Interviewer: The target is a 3-hydroxylacyl-ACP dehydratase from Pseudomonadota, with this sequence: MSTADDTVLDRGWLLAHIPHQGSMCLLERIDAWDATSIRCSAGSHRAPDNPLRAHGRLGAASGIEYAAQAMAAHGALLAAAEAAPRAGYLASVREVELKVARLDDVAGDLTVQAGRVSGDDNTILYRFSVAGPTGLLVSGRAIVMLDAEKTRSPL

The starting design is a 63-residue minibinder: MEYEPKFVIDFELIKDEDGKLVLDRVRIYPPSELESLDDKEEVYEDLYWLFRVSRKYDGVLFI

Predicted structure:
């Protein structure tokens, strides 16, 4: 049980283990994870200082960033006991379904999930979702390209 | 009430000659033929805003 565990996977943990800092750290905590999946909670969609806000609203495409941070957190958790690559980027994002126009008016917390479907040494396919209390808001899949291309290519 | 998809988005990130990530192959599909072009433009604006913030804050496009 998390209450018997000194390790708290909260915002402080996220700020220390993923590169996103300040108000750009969109996730509040990691609720669950295993070798292939992660689930996080967030409340930043209601925050006025969310850096992804524009024109007084948080567009639903921002859900892609919530998912990306969950994937970064998942990679950090997996790397804690392994020499797994630490950095990467979203090389391809496909089939992103926006079920709403904006996220800032969603009451309650967002639930952000990402699961590894497949991958090889250099690429990982994730399926992801962002849901509110009433249901699914954003879904899609992404290919993470790991910095473990392991080549620093000089010119 | 069940949510219908408003839009479906595909995109890629590629590195330019300076090694910086840029958006490529952006495609946005309306869920129906009746969706307004103005709504599609809003989704483009949101996606590009997300990308611009990512470049400033090491966000979206790096994990």
């Amino acid at each position: 049980m998390s209450t018997a565990d000194d390790t708290v996977l909260d915002r402080g943990w996220l700020l220390a283990h993923i590169p996103h800092q300040g108000s750009m750290c969109l996730l509040e905590r990691i609720d669950a994870w295993d070798a292939t999946s992660i689930r996080c909670s967030a409340g930043s969609h209601r925050a006025p200082d969310n850096p992804l806000r524009a024109h007084g609203r948080l567009g639903a495409a921002s859900g892609i960033e919530y998912a990306a941070q969950a994937m970064a957190a998942h990679g950090a958790l997996l790397a804690a006991a392994e020499a797994a690559p630490r950095a990467g980027y979203l090389a391809s994002v496909r089939e992103v379904e926006l079920k709403v126009a904006r996220l800032d008016d969603v009451a309650g917390d967002l639930t952000v999930q990402a699961g590894r479907v497949s991958g090889d040494d250099n690429t990982i396919l994730y399926r992801f979702s962002v849901a509110g209390p009433t249901g699914l808001l954003v879904s899609g899949r992404a290919i993470v390209m790991l910095d473990a291309e392991k080549t620093r290519s000089p010119l | 009430m069940e949510y219908e998809p408003k839009f479906v988005i595909d995109f890629e990130l590629i590195k330019d000659e300076d090694g910086k990530l840029v958006l490529d192959r952006v495609r946005i599909y309306p869920p129906s033929e009746l969706e307004s072009l103005d709504d599609k433009e809003e989704v483009y604006e949101d996606l590009y805003w997300l990308f611009r913030v990512s470049r400033k804050y090491d966000g979206v496009l790096f994990i």

Where do they meet?

Designer: The binder's first strand pairs, backbone to backbone, with the target's stretch from Ala91 to Leu98. Its helix lies against target Met24, Pro51, Leu52, Arg57 and Glu65, and its last residue, Ile63, sits among target Ala68, Ala72, Gly88 and Val144. Nothing here is measured in a lab: the structures and the effects of the edits are all computed. Each trial is compared with the current lead, initially the starting design.

Interviewer: Do Phe7Leu and Ile9Val together make the binder less effective?

Designer: Yes, less effective, the prediction says. Both strand positions get smaller side chains. Leu7 keeps the backbone hydrogen bond to target Leu98. Val9 still touches Leu98 and bonds to target Val96, but loses the backbone bond to Glu95. Binder Lys6 also leaves target Val100. The pairing may be looser, though neither edit can be singled out.

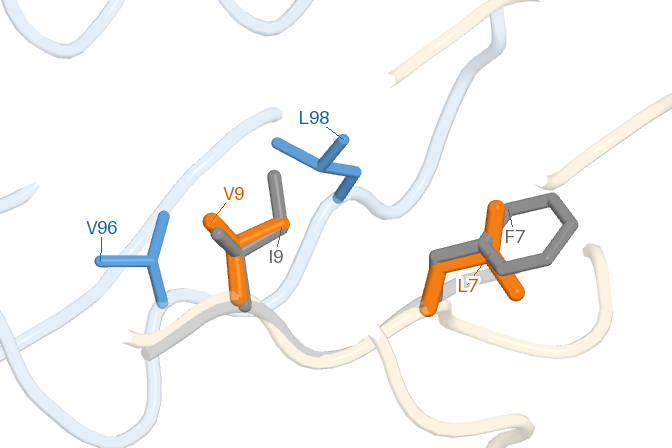
Phe7Leu and Ile9Val near target Val96 and Leu98, with old side chains gray, new ones orange and target residues blue. These views use one predicted model apiece and draw its polar contacts as dashes; the description keeps to bonds found in a majority of the models.

Interviewer: Explain what Val43Thr does to binding.

Designer: It impairs predicted binding. Val43, on the binder's helix, rests against target Leu98, whereas threonine hardly reaches it. Binder Ile9 also loses its bond to target Glu95. The two side chains are similar in size, so the likely problem is a hydroxyl where leucine favors a hydrocarbon neighbor.

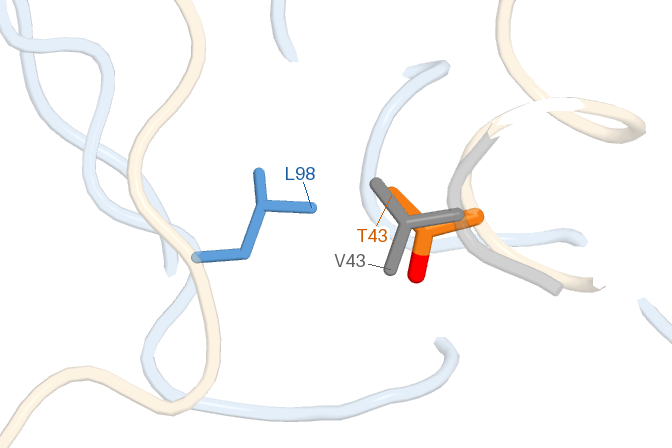
Val43Thr beside target Leu98.

Interviewer: Is Val8Trp with Val60Arg a gain, a loss or neutral?

Designer: A predicted loss. On the strand, Trp8 contacts target Glu97 instead of Glu95. In the binder's tail, Arg60 gives up valine's contact with target Glu65 and only grazes Ala87 and Gly88. Binder Ile9 and Ile63 each lose a backbone bond, so the added bulk may unsettle both regions.

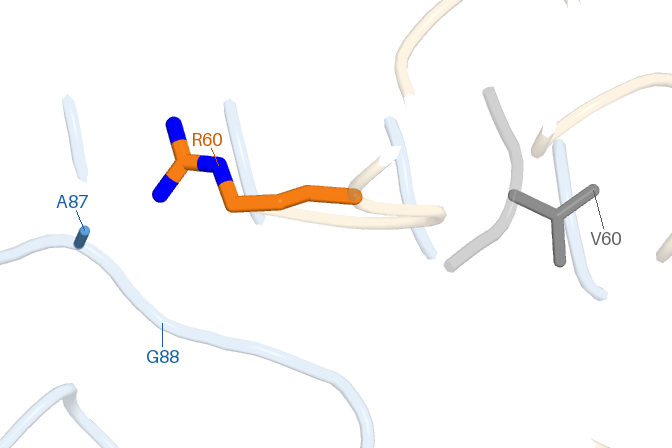
Val60Arg near target Ala87 and Gly88, with the old binder laid onto the new pose.

Interviewer: Should Phe11Gln with Phe62Glu be avoided?

Designer: Yes, predicted binding drops, and no reliable pose emerges. Phe11 normally lies against target Ile64 and Val93, while Phe62 only brushes the target. Making that hydrophobic strand contact polar is a plausible cause, but the edits come together and the new contacts can't be trusted.

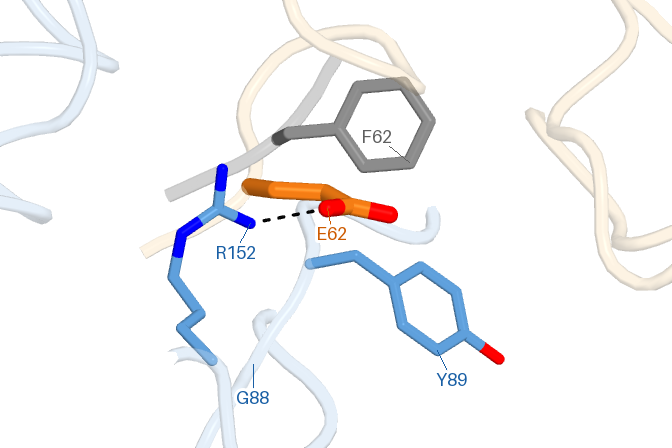
Phe62Glu with target Gly88, Tyr89 and Arg152.

Interviewer: Does Ile9Thr alone weaken the binder?

Designer: Yes, it is predicted to. Thr9 keeps the backbone bond to target Val96 but loses the one to Glu95, and its side chain contacts Val96 instead of Leu98. I infer that isoleucine's longer, nonpolar side chain fills this spot better.

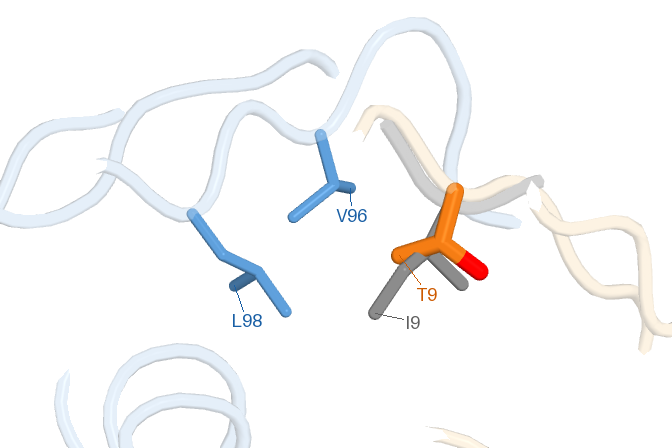
Ile9Thr beside target Val96 and Leu98.

Interviewer: What do Ile9Val and Leu50Tyr do?

Designer: They impair modelled binding. On the helix, Tyr50 retains leucine's contacts with target Leu52 and Glu65, reaches Ile64 and hydrogen bonds to Glu65. Val9 again lacks the bond to target Glu95. Either the shorter valine or the bulkier tyrosine could outweigh the added contacts.

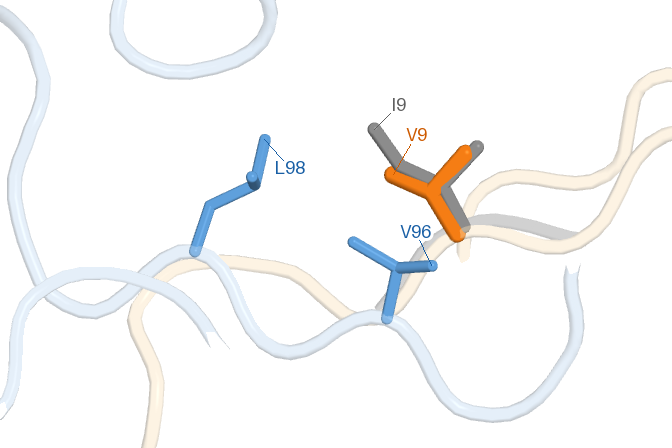
Ile9Val beside target Val96 and Leu98.

Interviewer: How would you label Phe7Lys with Glu42Lys?

Designer: A computed loss. Binder positions 6 and 7 both lose their backbone bonds to target Leu98. On the helix, Lys42 replaces a salt bridge to target Arg57 with a like charge that scarcely touches it. Frayed strand pairing and charge repulsion could each contribute.

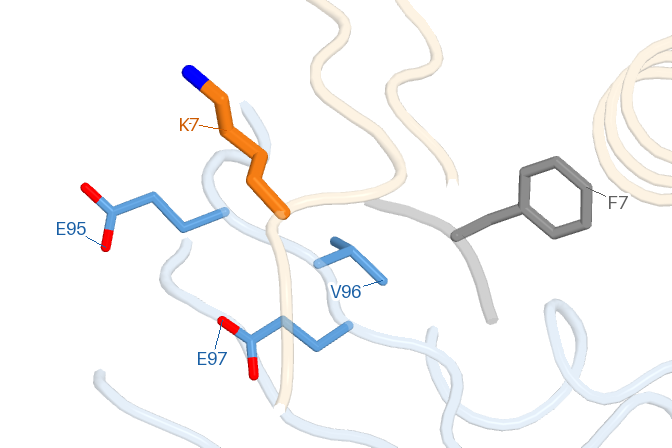
Phe7Lys near target Glu95, Val96 and Glu97, with the old binder laid onto the new pose.

Interviewer: Should Glu42Asp be avoided?

Designer: Not necessarily; it's predicted to be neutral. The shorter aspartate falls almost out of reach of target Arg57, and the salt bridge goes. That bridge seems dispensable, perhaps because binder Asp46 also pairs with Arg57. The current lead stays.

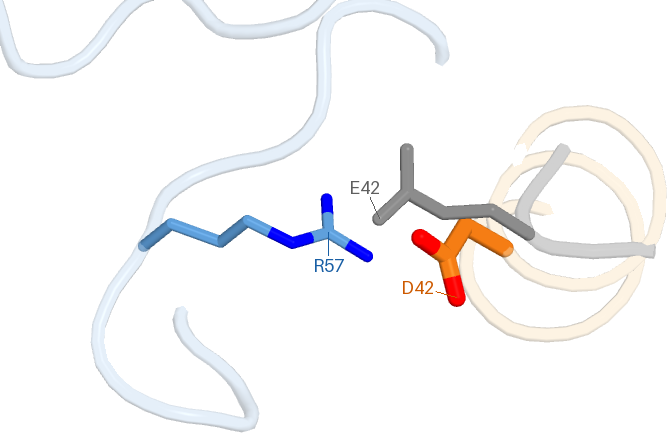
Glu42Asp beside target Arg57.

Interviewer: Do Pro5Val and Leu13Pro render the binder less effective?

Designer: Yes, in the prediction. Leu13 contacts target Leu90 and makes a backbone bond to Ala91; Pro13 does neither and meets Tyr89 instead. Val5 largely loses proline's contacts with target Glu97 and Lys99. The pose shifts, and the backbone bonds to target Leu98 vanish. Proline has no backbone NH and suits paired strands poorly, so I suspect Leu13Pro, without proof.

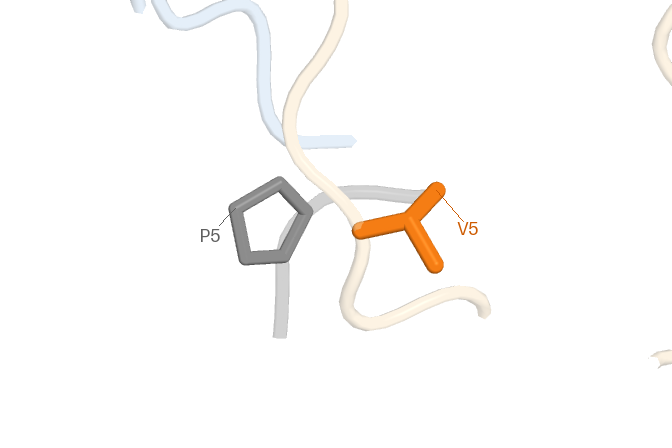
Pro5Val, with the old binder laid onto the new pose and no target residue close enough to draw.

Interviewer: Explain the effect of Ile63Leu.

Designer: It leaves predicted binding about unchanged, and isn't kept. Leucine preserves the backbone bond to target Gly88 and the contact with Ala72, but no longer packs against Ala68, Gly88 or Val144. This site apparently tolerates a differently branched hydrophobic residue.

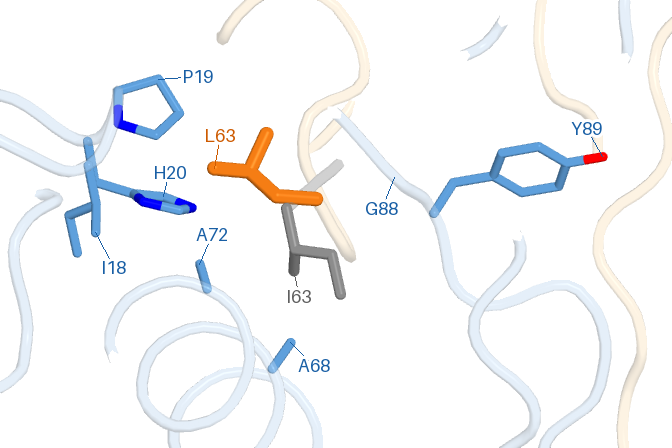
Ile63Leu among target His20, Ala68, Ala72, Gly88 and Tyr89.

Interviewer: Gain, loss or neutral for Ile9Val with Phe62Ala?

Designer: Loss, as modelled. Val9 once more lacks the bond to target Glu95. Ala62 settles against target Pro19, where phenylalanine made only glancing contacts nearby, and binder Lys15 gains a salt bridge to target Asp147. Every variant that shortens Ile9 fares worse, which is suggestive, although valine is never tried alone.

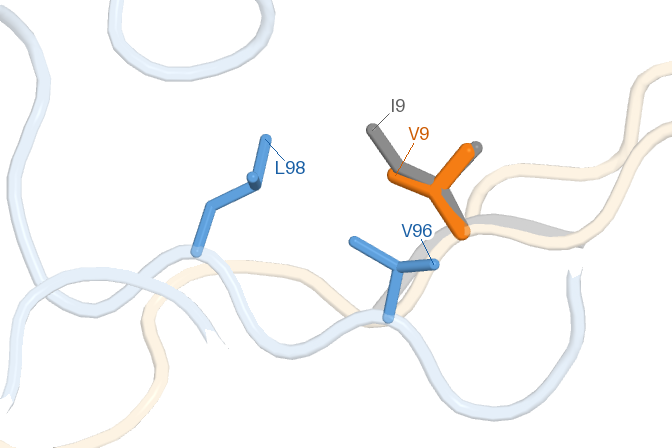
Ile9Val near target Val96 and Leu98.

Interviewer: Should Lys6Trp be avoided?

Designer: No, it boosts predicted binding. Lys6, at the start of the strand, lies against target Lys99 and Val100. Trp6 keeps the backbone bond to target Leu98 and spreads over Leu98, Val100 and Ala101. Its broad ring probably suits this nonpolar patch, and it removes a positive charge beside Lys99. This becomes the current lead.

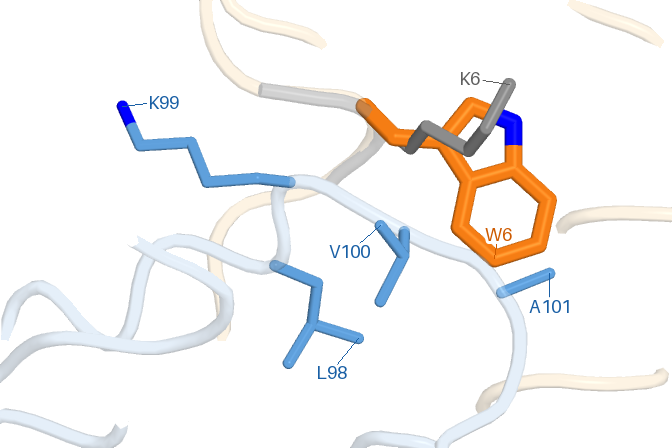
Lys6Trp beside target Leu98, Lys99, Val100 and Ala101.

Interviewer: Do Pro5Val and Glu42Gln make that lead less effective?

Designer: No, more effective, by prediction. Val5 contacts target Glu97 as proline does, and Gln42 stays against target Arg57 without the salt bridge. The new contacts lie near the binder's N-terminus: Glu2 touches target Val100 and hydrogen bonds to Thr134, while Tyr3 makes a backbone bond to target Lys99. Replacing the rigid proline may let this segment lie along the target, but neither edit is isolated. Both join Trp6 in the current lead.

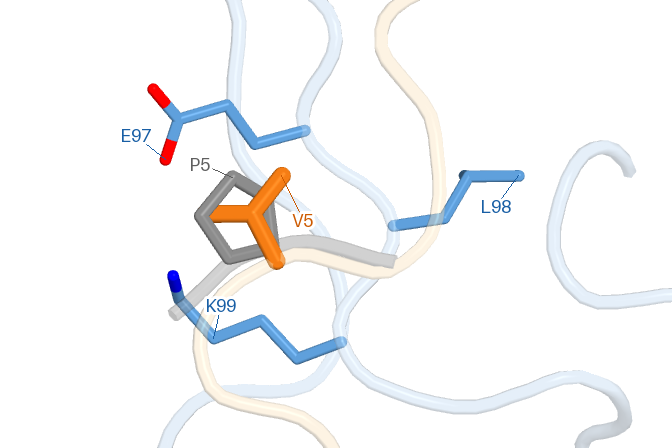
Pro5Val near target Glu97, Leu98 and Lys99.

Interviewer: What does Phe7Leu do by itself?

Designer: It impairs predicted binding severely. Leu7 keeps the backbone bond to target Leu98, and the only contact lost is from binder Glu2 to target Thr134, which hardly explains so large a drop. Perhaps the phenyl ring supports the binder's own fold and holds the strand in place.

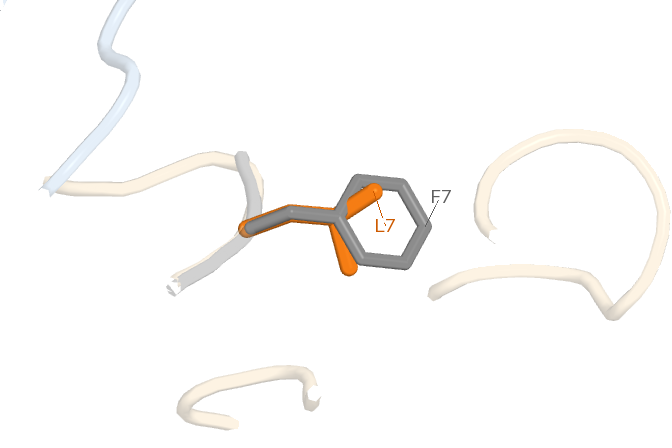
Phe7Leu, with no target residue close enough to draw.

Interviewer: Which label fits Val53Thr with Phe62Leu?

Designer: Neutral, in the prediction. On the helix, Thr53 keeps target Pro51 and Leu52 but loses Met24, while Leu62 gains a firmer contact with target Pro19. Binder Glu2 and Tyr3 lose their recent contacts, and binder Leu13 picks up target Tyr89. These shifts may cancel, and neither edit is carried forward.

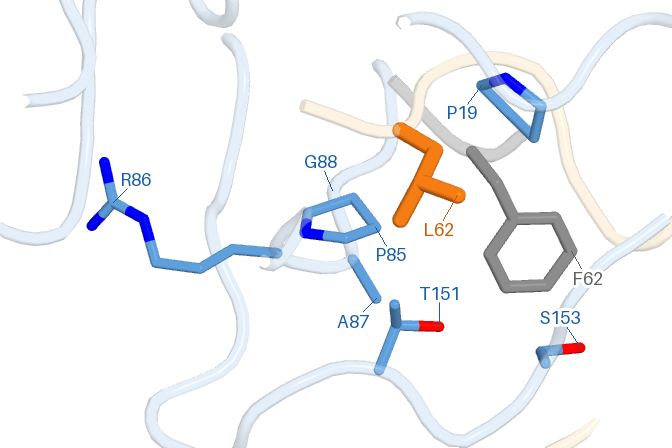
Phe62Leu near target Pro19, Arg86, Ala87 and Gly88, with the old binder laid onto the new pose.

Interviewer: Should Val8Glu with Phe62Leu be avoided?

Designer: Yes, predicted binding drops sharply. Val8 rests on target Glu95; Glu8 instead forms a salt bridge with Arg94 and a hydrogen bond to Glu95's backbone. Leu62 only skims the target. The pose shifts, binder Glu4 comes close to the like-charged target Glu97, and Glu2 and Tyr3 lose contacts. Since Phe62Leu also appears in a neutral pair, I suspect Glu8 of pulling the strand out of position.

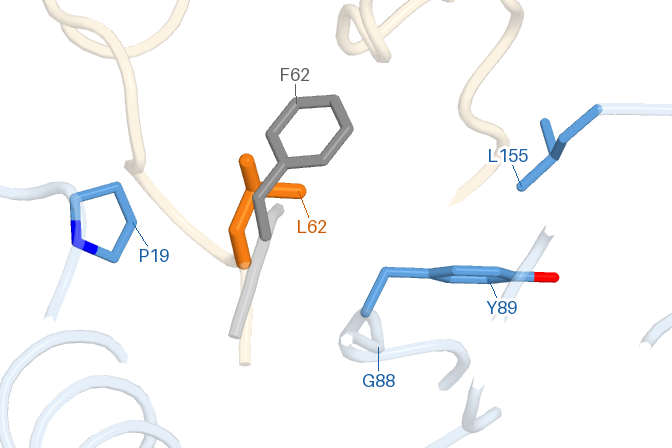
Phe62Leu near target Pro19, Gly88, Tyr89 and Leu155.

Interviewer: Do Glu2Gln and Tyr3Asp weaken the binder?

Designer: No, it's predicted to be about equally effective. Gln2 lets go of target Val100 and Thr134. Asp3 loses tyrosine's packing against target Lys99 and Val100, though its backbone still bonds to Lys99. These terminal side chains seem to matter little, and the edits aren't kept.

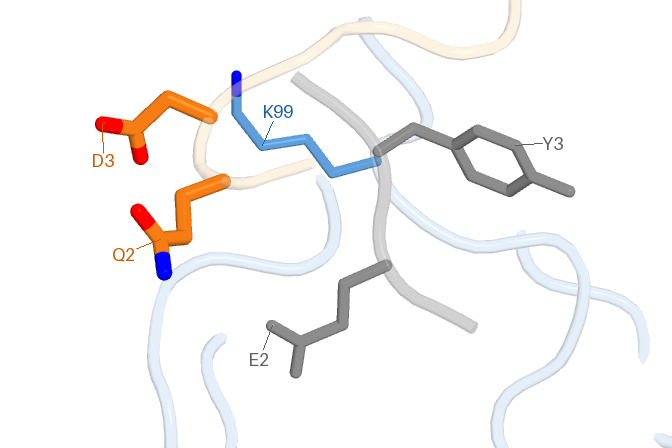
Glu2Gln and Tyr3Asp near target Lys99, with the old binder laid onto the new pose.

Interviewer: Explain what Asp24Thr does.

Designer: It leaves computed binding essentially unchanged. Position 24 is on the binder's second strand, and neither residue makes lasting contact with the target, which probably accounts for the result. The current lead stays.

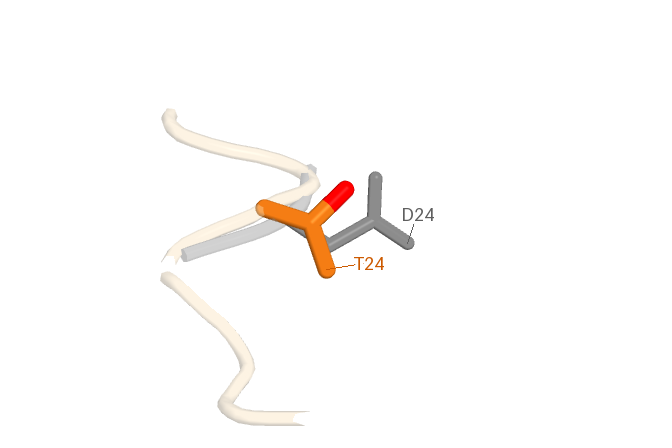
Asp24Thr, with no target residue close enough to draw.

Interviewer: Which design is best overall?

Designer: The one carrying Pro5Val, Lys6Trp and Glu42Gln. It is predicted to bind far better than the start, with a confidently modelled interface. Its sequence is: MEYEVWFVIDFELIKDEDGKLVLDRVRIYPPSELESLDDKEQVYEDLYWLFRVSRKYDGVLFI

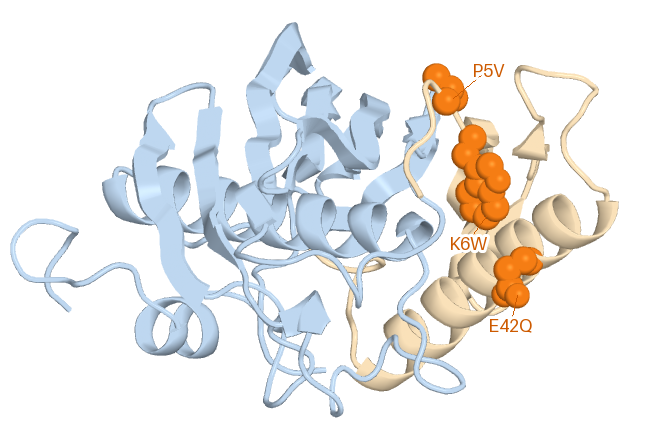
The whole final complex, with the target pale blue, the binder pale orange and side chains that differ from the start as orange spheres.

Interviewer: What does this target want from a binder?

Designer: The predictions favor a strand paired along target Ala91 to Leu98, with tryptophan at binder position 6 over the nonpolar patch, phenylalanine at 7 and isoleucine at 9. Val43 helps cover target Leu98 from the helix. The best design also keeps Val8, hydrophobic Phe11 and Leu13, and Trp49 and Leu50 against target Leu52, though no single edit tests these.

Valine at binder position 5 and glutamine at 42 are favored as a pair, and 42 needs no salt bridge. Position 63 accepts isoleucine or leucine, and 2, 3 and 24 appear tolerant.

The predictions disfavor replacing Phe7, shortening Ile9 or making Val43 polar. Paired edits also caution against proline at 13, a polar residue at 11, and bulk or charge at 8. An added salt bridge or hydrogen bond is no assurance of better predicted binding, especially when the strand pairing is disturbed.